# Side-chain replacements in a nanobody against an HPt domain

A protein surface that mixes exposed hydrocarbon with polar groups poses a chemical problem: a binder must cover the former without stranding the latter away from water. The site studied here, on an HPt domain-containing protein from Desulfobulbales, was such a surface, largely helical, with phenylalanine, leucine and methionine among amide side chains. No binding was measured; all structures and outcomes were computed predictions.

Target sequence: MSARQLSDRIRLFLCEQFQLTPDQVAEMMPNFIATLSVHMENLERSLAADDPLVIGKAGHTIKGALLNLGLTDYAELAYAIEKMGKGGDRSADYKALVANLRRLITPLIG

Starting nanobody: QVQLVESGGGLVQAGGSLRLSCAASGSEKVIPFYGWYRQAPGKERELVAAIVNWTDFDYYADSVKGRFTISRDNAKNTVYLQMNSLKPEDTAVYYCAALFLDGPDAYWGQGTQVTVSS

Backbone model:
């Protein structure tokens, strides 16, 4: 999905769910994108901890941001990371799951 | 279920100050979006200020920047709107809203009247 398509999804969601005008969303959007980028970076850094709980907590944080932007399909990918991590699953391929999420949201956050 | 109760409205002279409070009950979860909206006679309801809890960003409408400050006390589950340098055009019913992402519904308070005389 392109950067424009993702931005349009987010804009429509925020206008309808939060009763915002397009101008208000445009003013807020750079902050939302920056926050999402920080959460993605933190999730990637969590892989170095070699601790499923740390990874799961970072997954929880980015899941919340994705839900707040109306990106529910992407939030489900983050939820899978959260659930496996918090459940202590040492057999899950966290690196692959995190890389897939990064790939999907890169058009939006760079 | 979330219940929101606004307080702190009243009559004040131009140049004065008021502090509105919005106490939230019925949720132990952090609410992702708190907003103060207002509706003046003959106008549509407009967002005045918001806390976007998952970011470091607070929103203010241009008409209130520098005069109004939104803040939150998480321990009391309460959101505040400090309104300084009030003008007659700030006269409106002020509503607190809490918005969740698990459905289309927003939770609104019943509103508190702010009247600024000059």
């Amino acid at each position: 999905m392109s950067a424009r398509q993702l931005s349009d999804r987010i804009r429509l969601f925020l206008c309808e769910q939060f009763q915002l005008t397009p101008d208000q969303v445009a003013e807020m959007m750079p902050n939302f994108i920056a926050t999402l980028s920080v959460h993605m970076e933190n999730l990637e850094r969590s892989l170095a901890a070699d601790d499923p709980l740390v990874i799961g907590k970072a997954g929880h944080t980015i899941k919340g941001a994705l839900l707040n932007l109306g990106l529910t399909d992407y939030a489900e990918l983050a939820y899978a990371i959260e659930k496996m991590g918090k459940g202590g699953d040492r057999s899950a391929d966290y690196k692959a799951l995190v890389a897939n999420l990064r790939r999907l949201i890169t058009p939006l956050i760079g | 279920q979330v219940q929101l109760v606004e307080s702190g409205g009243g009559l004040v002279q131009a140049g004065g100050s008021l502090r509105l409070s919005c106490a939230a009950s019925g949720s132990e979860k952090v609410i992702p979006f708190y907003g103060w909206y207002r509706q003046a006679p003959g106008k549509e309801r407009e967002l005045v200020a918001a806390i976007v809890n998952w970011t470091d960003f607070d929103y203010y409408a241009d008409s209130v920047k520098g005069r109004f400050t939104i803040s939150r006390d998480n321990a009391k589950n309460t959101v505040y709107l400090q309104m300084n340098s009030l003008k007659p055009e700030d006269t409106a019913v002020y509503y607190c809203a809490a918005l969740f992402l698990d459905g289309p519904d927003a939770y609104w308070g019943q509103g508190t009247q702010v009247t600024v005389s000059s």

Numbering is sequential along each chain and follows no antibody scheme. Each mutant was made from and compared with the template, the best design up to that point.

## T55L

The binder's T55, in CDR2, lay against target F32 and T35. Leucine was predicted to weaken binding, and the template was retained. No reliable pose emerged, perhaps because the larger side chain lacked room.

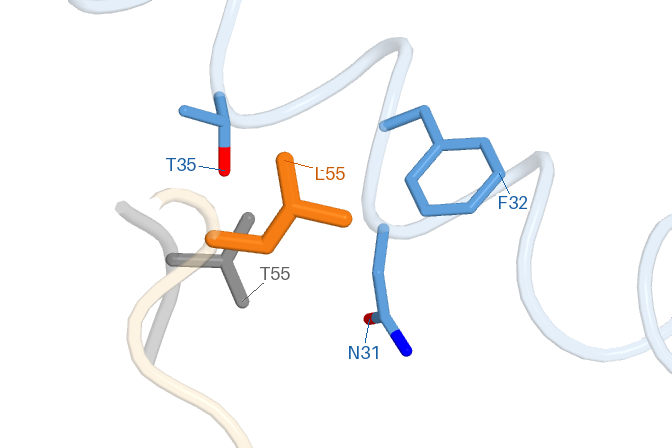
T55L beside target N31, F32 and T35, with the old side chain gray, the new one orange and the target blue. In every panel, a dashed line is a polar contact in that particular model; the description keeps to bonds found in a majority of the models.

## W54S

The neighbouring W54 spanned target F32, T35, A65, N68 and L69. The prediction for serine was a large loss of affinity. The mutant could not be placed confidently, presumably because serine covered little of the indole's footprint.

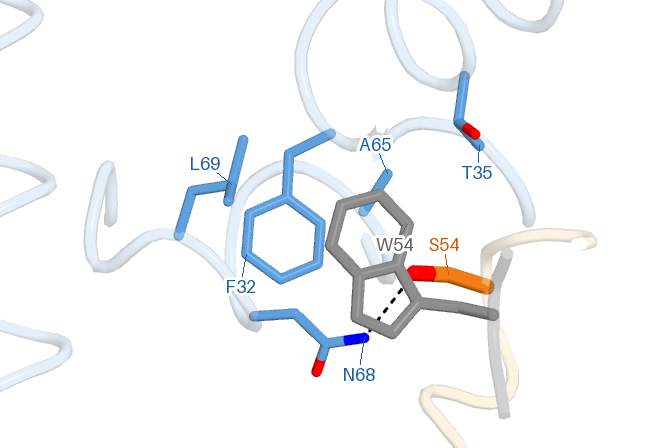
W54S with target F32, T35, A65, N68 and L69.

## V52F and P104G

In CDR2, V52 touched target F32; in CDR3, P104 grazed target Q17. Carrying both replacements, the nanobody was predicted to bind far more strongly, and it became the template. F52 reached target F18, M28 and F32, while G104 made no stable contact. Binder T55 gained a hydrogen bond to target T35, and binder W108 left target Q19. The ring plausibly filled hydrophobic space, but neither replacement was tested alone.

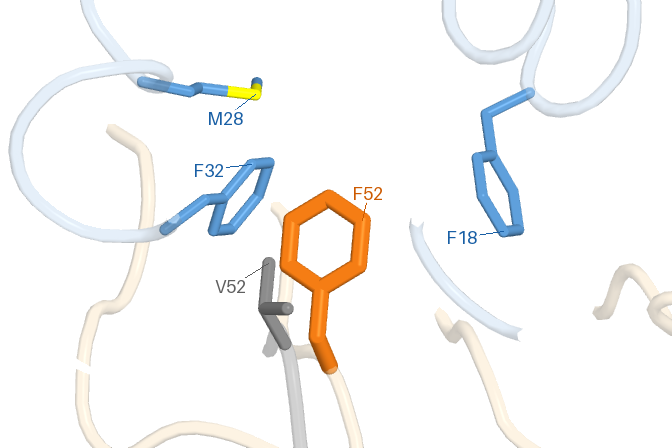
V52F with target F18, M28 and F32.

## W54G and L101G

W54 covered the patch around target F32, and L101, in CDR3, met target F18, L67 and N68. The double glycine mutant was dropped, with far poorer predicted binding. G101 merely brushed target F13 and L67, and T55 lost its hydrogen bond. New backbone hydrogen bonds, from G54 to target H39 and N53 to target N68, apparently could not offset the lost packing.

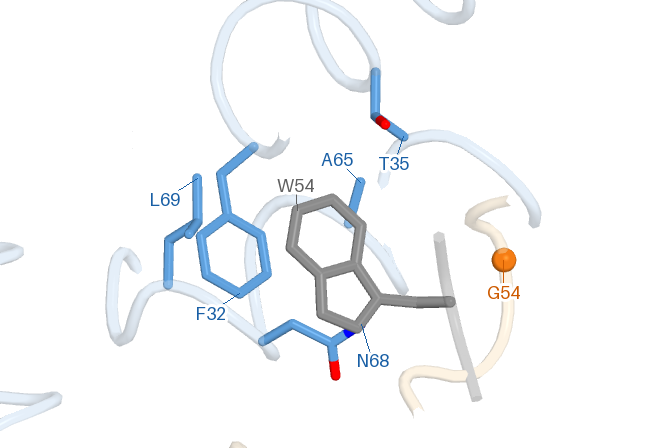
W54G with target F32, T35, A65, N68 and L69.

## F33M

F33, in CDR1, rested on target F18. With methionine, the modelled interaction gained strength, and the replacement was carried forward. M33 kept that contact, while binder P32 gained target F18 and L101 gained target F13. A flexible chain may have let its neighbours settle closer.

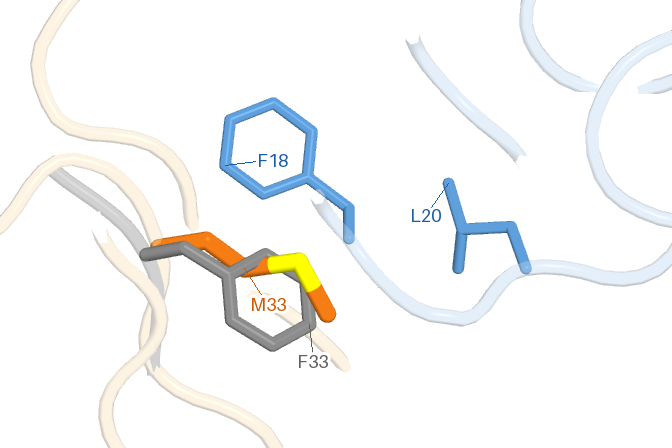
F33M with target F18 and L20.

## N53W

N53, in CDR2, only skimmed target N68. As modelled, tryptophan was a loss for binding and was set aside. It made the same marginal contact, so the contacts did not explain the decline.

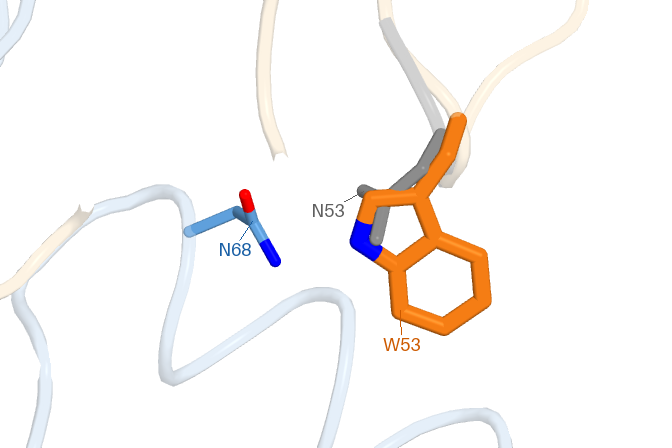
N53W with target N68.

## L101M

L101 now sat against target F13, F18, L67 and N68. Methionine was predicted to weaken binding greatly. Its partners were identical, leaving the cause uncertain; branched leucine may simply have fitted them better.

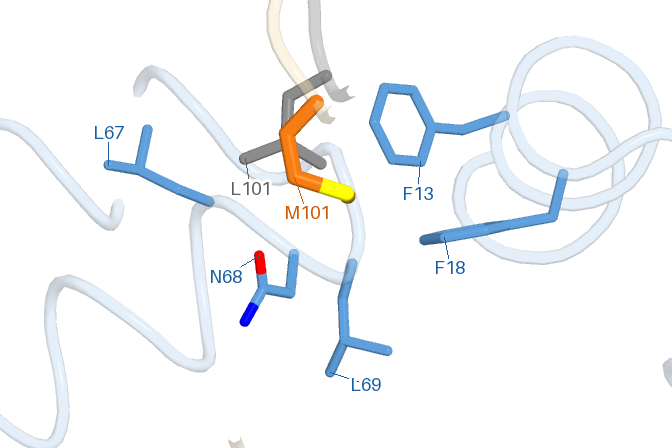
L101M with target F13, F18, L67, N68 and L69.

## F52M and F57L

F52 contacted target M28 and F32, and F57, also in CDR2, contacted target M28 and N31. Replacing both gave a steep fall in predicted affinity. No dependable pose remained. Flat rings may have suited this surface better than aliphatic chains, though the two effects could not be separated.

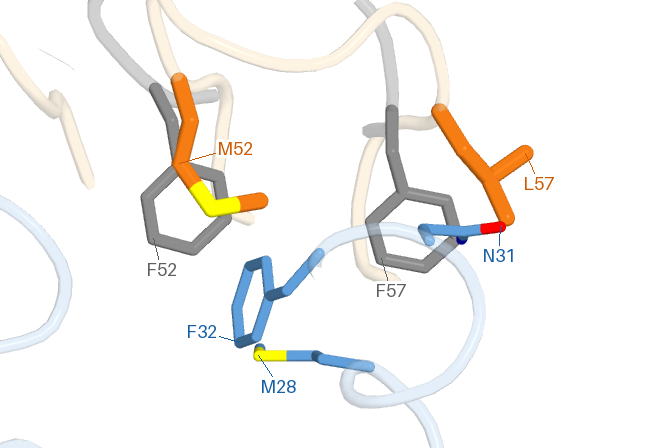
F52M and F57L with target M28, N31 and F32.

## Y59D and G103N

Y59, in CDR2, lay along target Q24, E27 and M28, while the backbone of G103, in CDR3, hydrogen-bonded to target Q17. With both replaced, the nanobody was expected to be a far weaker binder than the template. Its position was unresolved. Aspartate could have repelled E27, or asparagine could have strained the loop.

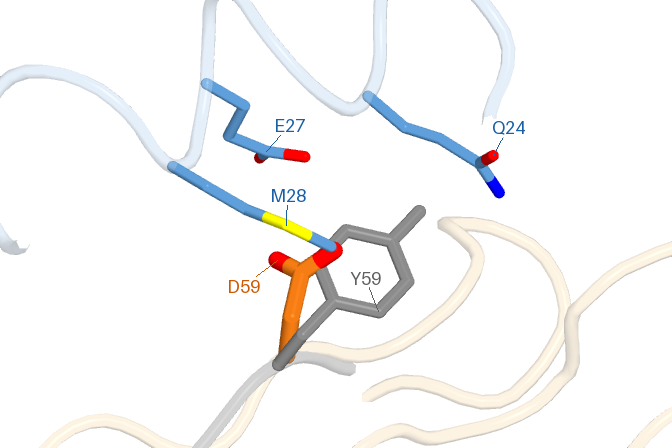
Y59D with target Q24, E27 and M28.

## M33K

M33 lay against target F18. The lysine mutant was rejected, with weaker predicted binding. K33 kept the contact and hydrogen-bonded to the F18 backbone, and W54 gained a hydrogen bond to target N68. Partly burying a charge may have cost more than these bonds returned.

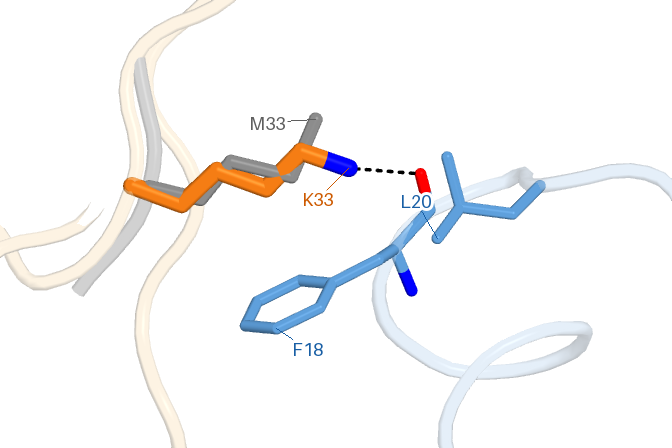
M33K with target F18 and L20.

## F100H

F100, in CDR3, lightly touched target Q17 and F18. With histidine, the computed interaction kept about the same strength, and the template stood. H100 made a backbone hydrogen bond to Q17, while binder P32 reached target N68 and M33 reached target L20. The side chain itself seemed to contribute little.

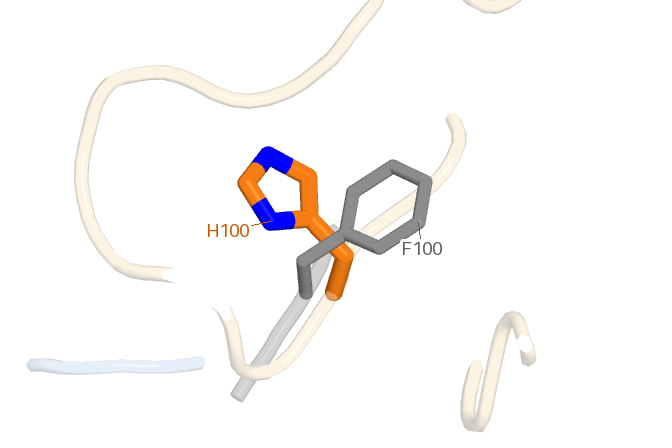
F100H, with no target residue close enough to be drawn.

## L99I

L99, in CDR3, met target F18 and Q19. In the model, isoleucine made no real difference to binding and was not adopted. It kept only F18, suggesting that leucine's contact with Q19 was worth little.

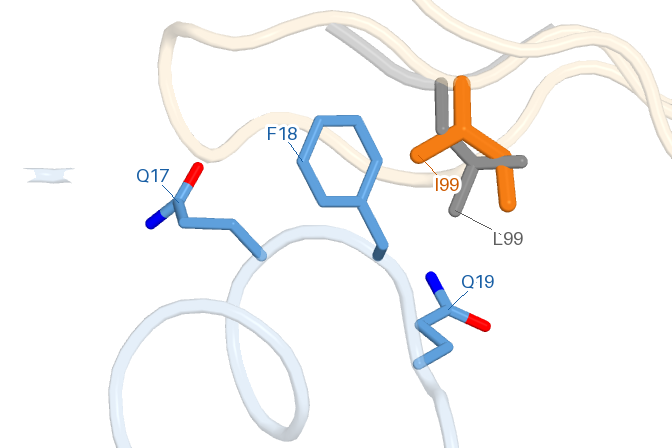
L99I with target Q17, F18 and Q19.

## W54L

W54 still bridged target F32, T35, A65, N68 and L69. Leucine was predicted to weaken binding sharply. L54 moved to target T61 and G64, with a backbone hydrogen bond to H39. Binder P32, T55 and Y59 all lost interactions. Hydrophobicity without the indole's breadth appeared insufficient.

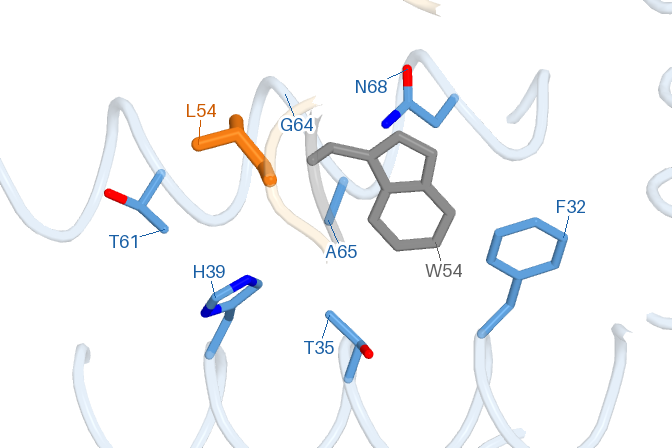
W54L with target F32, T35, H39, T61, G64, A65 and N68.

## F52Y

F52 lay against target M28 and F32. The prediction for tyrosine was a large drop in affinity. Y52 kept only F32, and binder P32, Y59 and L99 lost contacts, although framework Y37 regained a hydrogen bond to the target's F18 backbone. The added hydroxyl probably fitted poorly in this nonpolar space and shifted the binder.

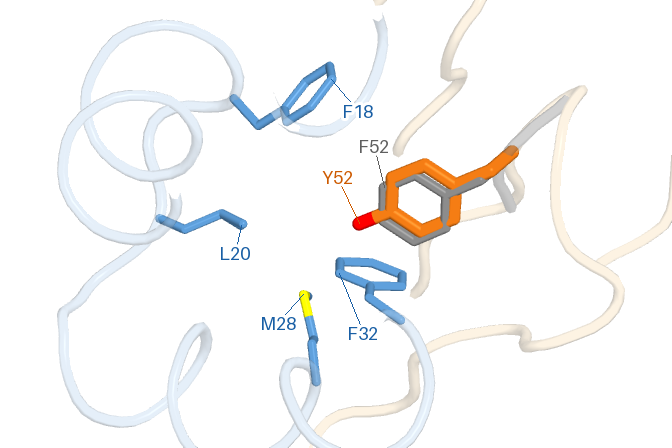
F52Y with target F18, L20, M28 and F32.

## L99F

L99 touched target F18 and Q19. Carrying phenylalanine, the nanobody was predicted to be a stronger binder and became the template. The partners were unchanged, but a ring may have covered them more fully than either leucine or isoleucine.

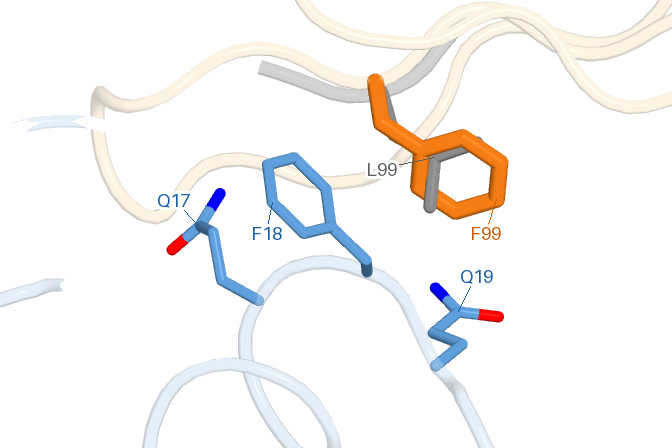
L99F with target Q17, F18 and Q19.

## D102E

D102, in CDR3, had only a glancing contact with target Q17. The glutamate mutant showed neither gain nor loss in predicted binding and was not kept. The backbones of E102 and L101 hydrogen-bonded to Q17, but L101 left target F13 and F18, changes that may have cancelled.

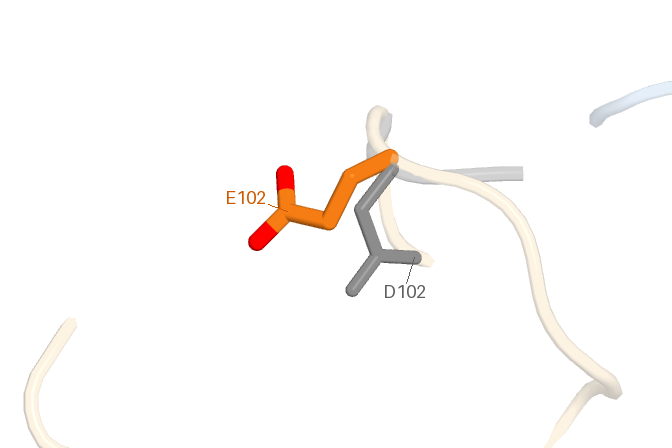
D102E, with no target residue near enough to be shown.

## N53I and T55A

N53 grazed target N68, while T55 contacted target F32 and hydrogen-bonded to T35. With both replacements, the modelled interaction lost strength against the template. I53 had no persistent partner, and A55 kept only F32. Losing the threonine hydroxyl was a plausible cause, but I53 may have contributed.

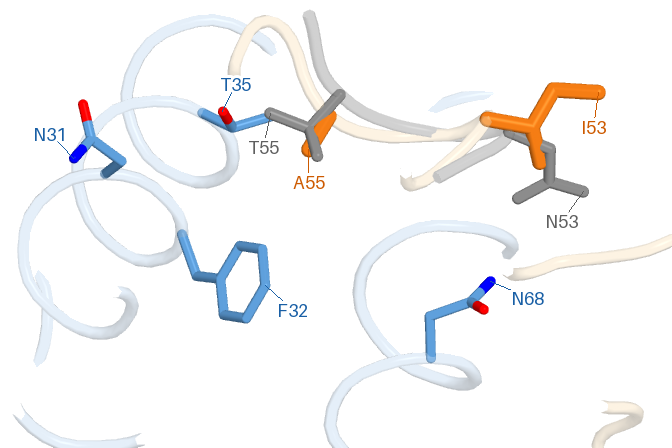
T55A and N53I with target N31, F32, T35 and N68.

## G104S

G104 now lay just within reach of target Q17. Serine was computed to be neutral for binding, so glycine stayed. The contact remained slight, consistent with a peripheral position.

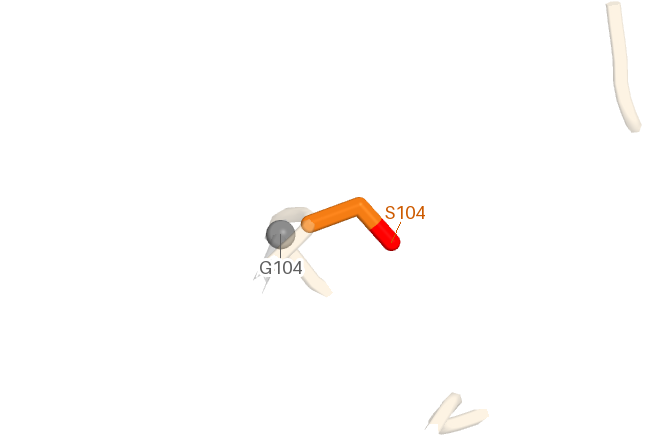
G104S, with no target residue close enough to appear.

## F100L

In this template, F100 hydrogen-bonded to target Q17 through its backbone. Leucine was predicted to leave binding essentially unchanged and was not adopted. The bond persisted, as expected of a main-chain interaction.

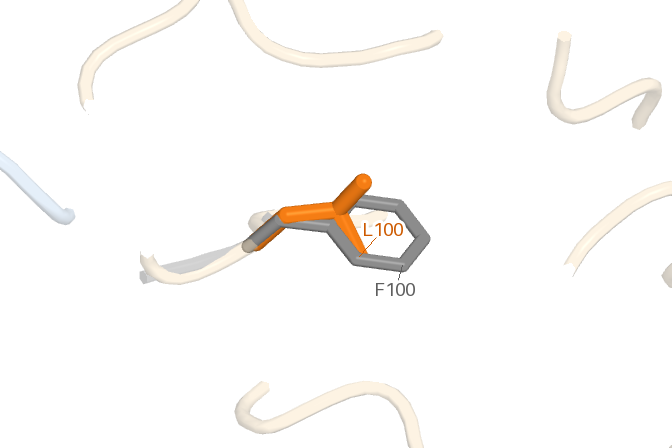
F100L, with no target residue within drawing range.

## The final design and what the target wants

The best design combined F33M, V52F, L99F and P104G. It had a confidently modelled interface and was predicted to bind far better than the starting nanobody.

Final sequence: QVQLVESGGGLVQAGGSLRLSCAASGSEKVIPMYGWYRQAPGKERELVAAIFNWTDFDYYADSVKGRFTISRDNAKNTVYLQMNSLKPEDTAVYYCAAFFLDGGDAYWGQGTQVTVSS

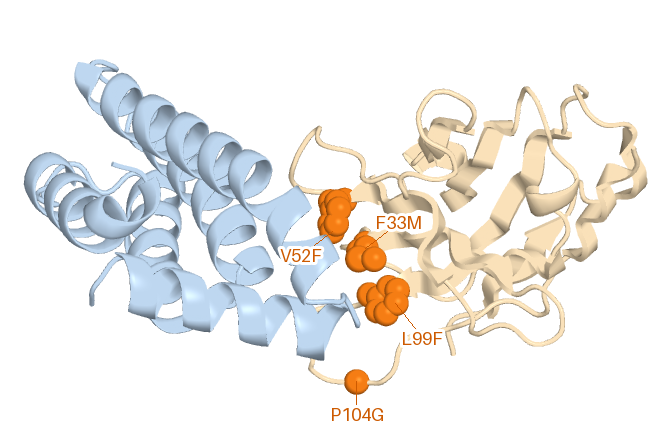
The final complex, with the target pale blue, the binder pale orange and side chains that differ from the start as orange spheres.

The predictions favored broad, well-fitted cover of the target's hydrophobic residues. In CDR2, this meant tryptophan at 54 across target F32, A65 and L69, phenylalanine at 52 against target M28 and F32, and a small threonine at 55 hydrogen-bonding to target T35. Binder F57 and Y59 extended the cover around target M28, although each was tested only in a double mutant.

Around target F18, the predictions favored methionine at binder position 33, phenylalanine at 99 and leucine at 101. Target Q17 was held by the CDR3 backbone, and positions 100, 102 and 104 tolerated the alternatives described. Framework K65 formed a salt bridge with target E27, while binder D62 placed a like charge nearby; neither was varied.

The changes to avoid, by these predictions, were a smaller residue at 54, a hydroxyl on the ring at 52, a bulky hydrophobe at 53 or 55, lysine at 33 and methionine at 101. Additional hydrogen bonds did not, on their own, signal better predicted binding.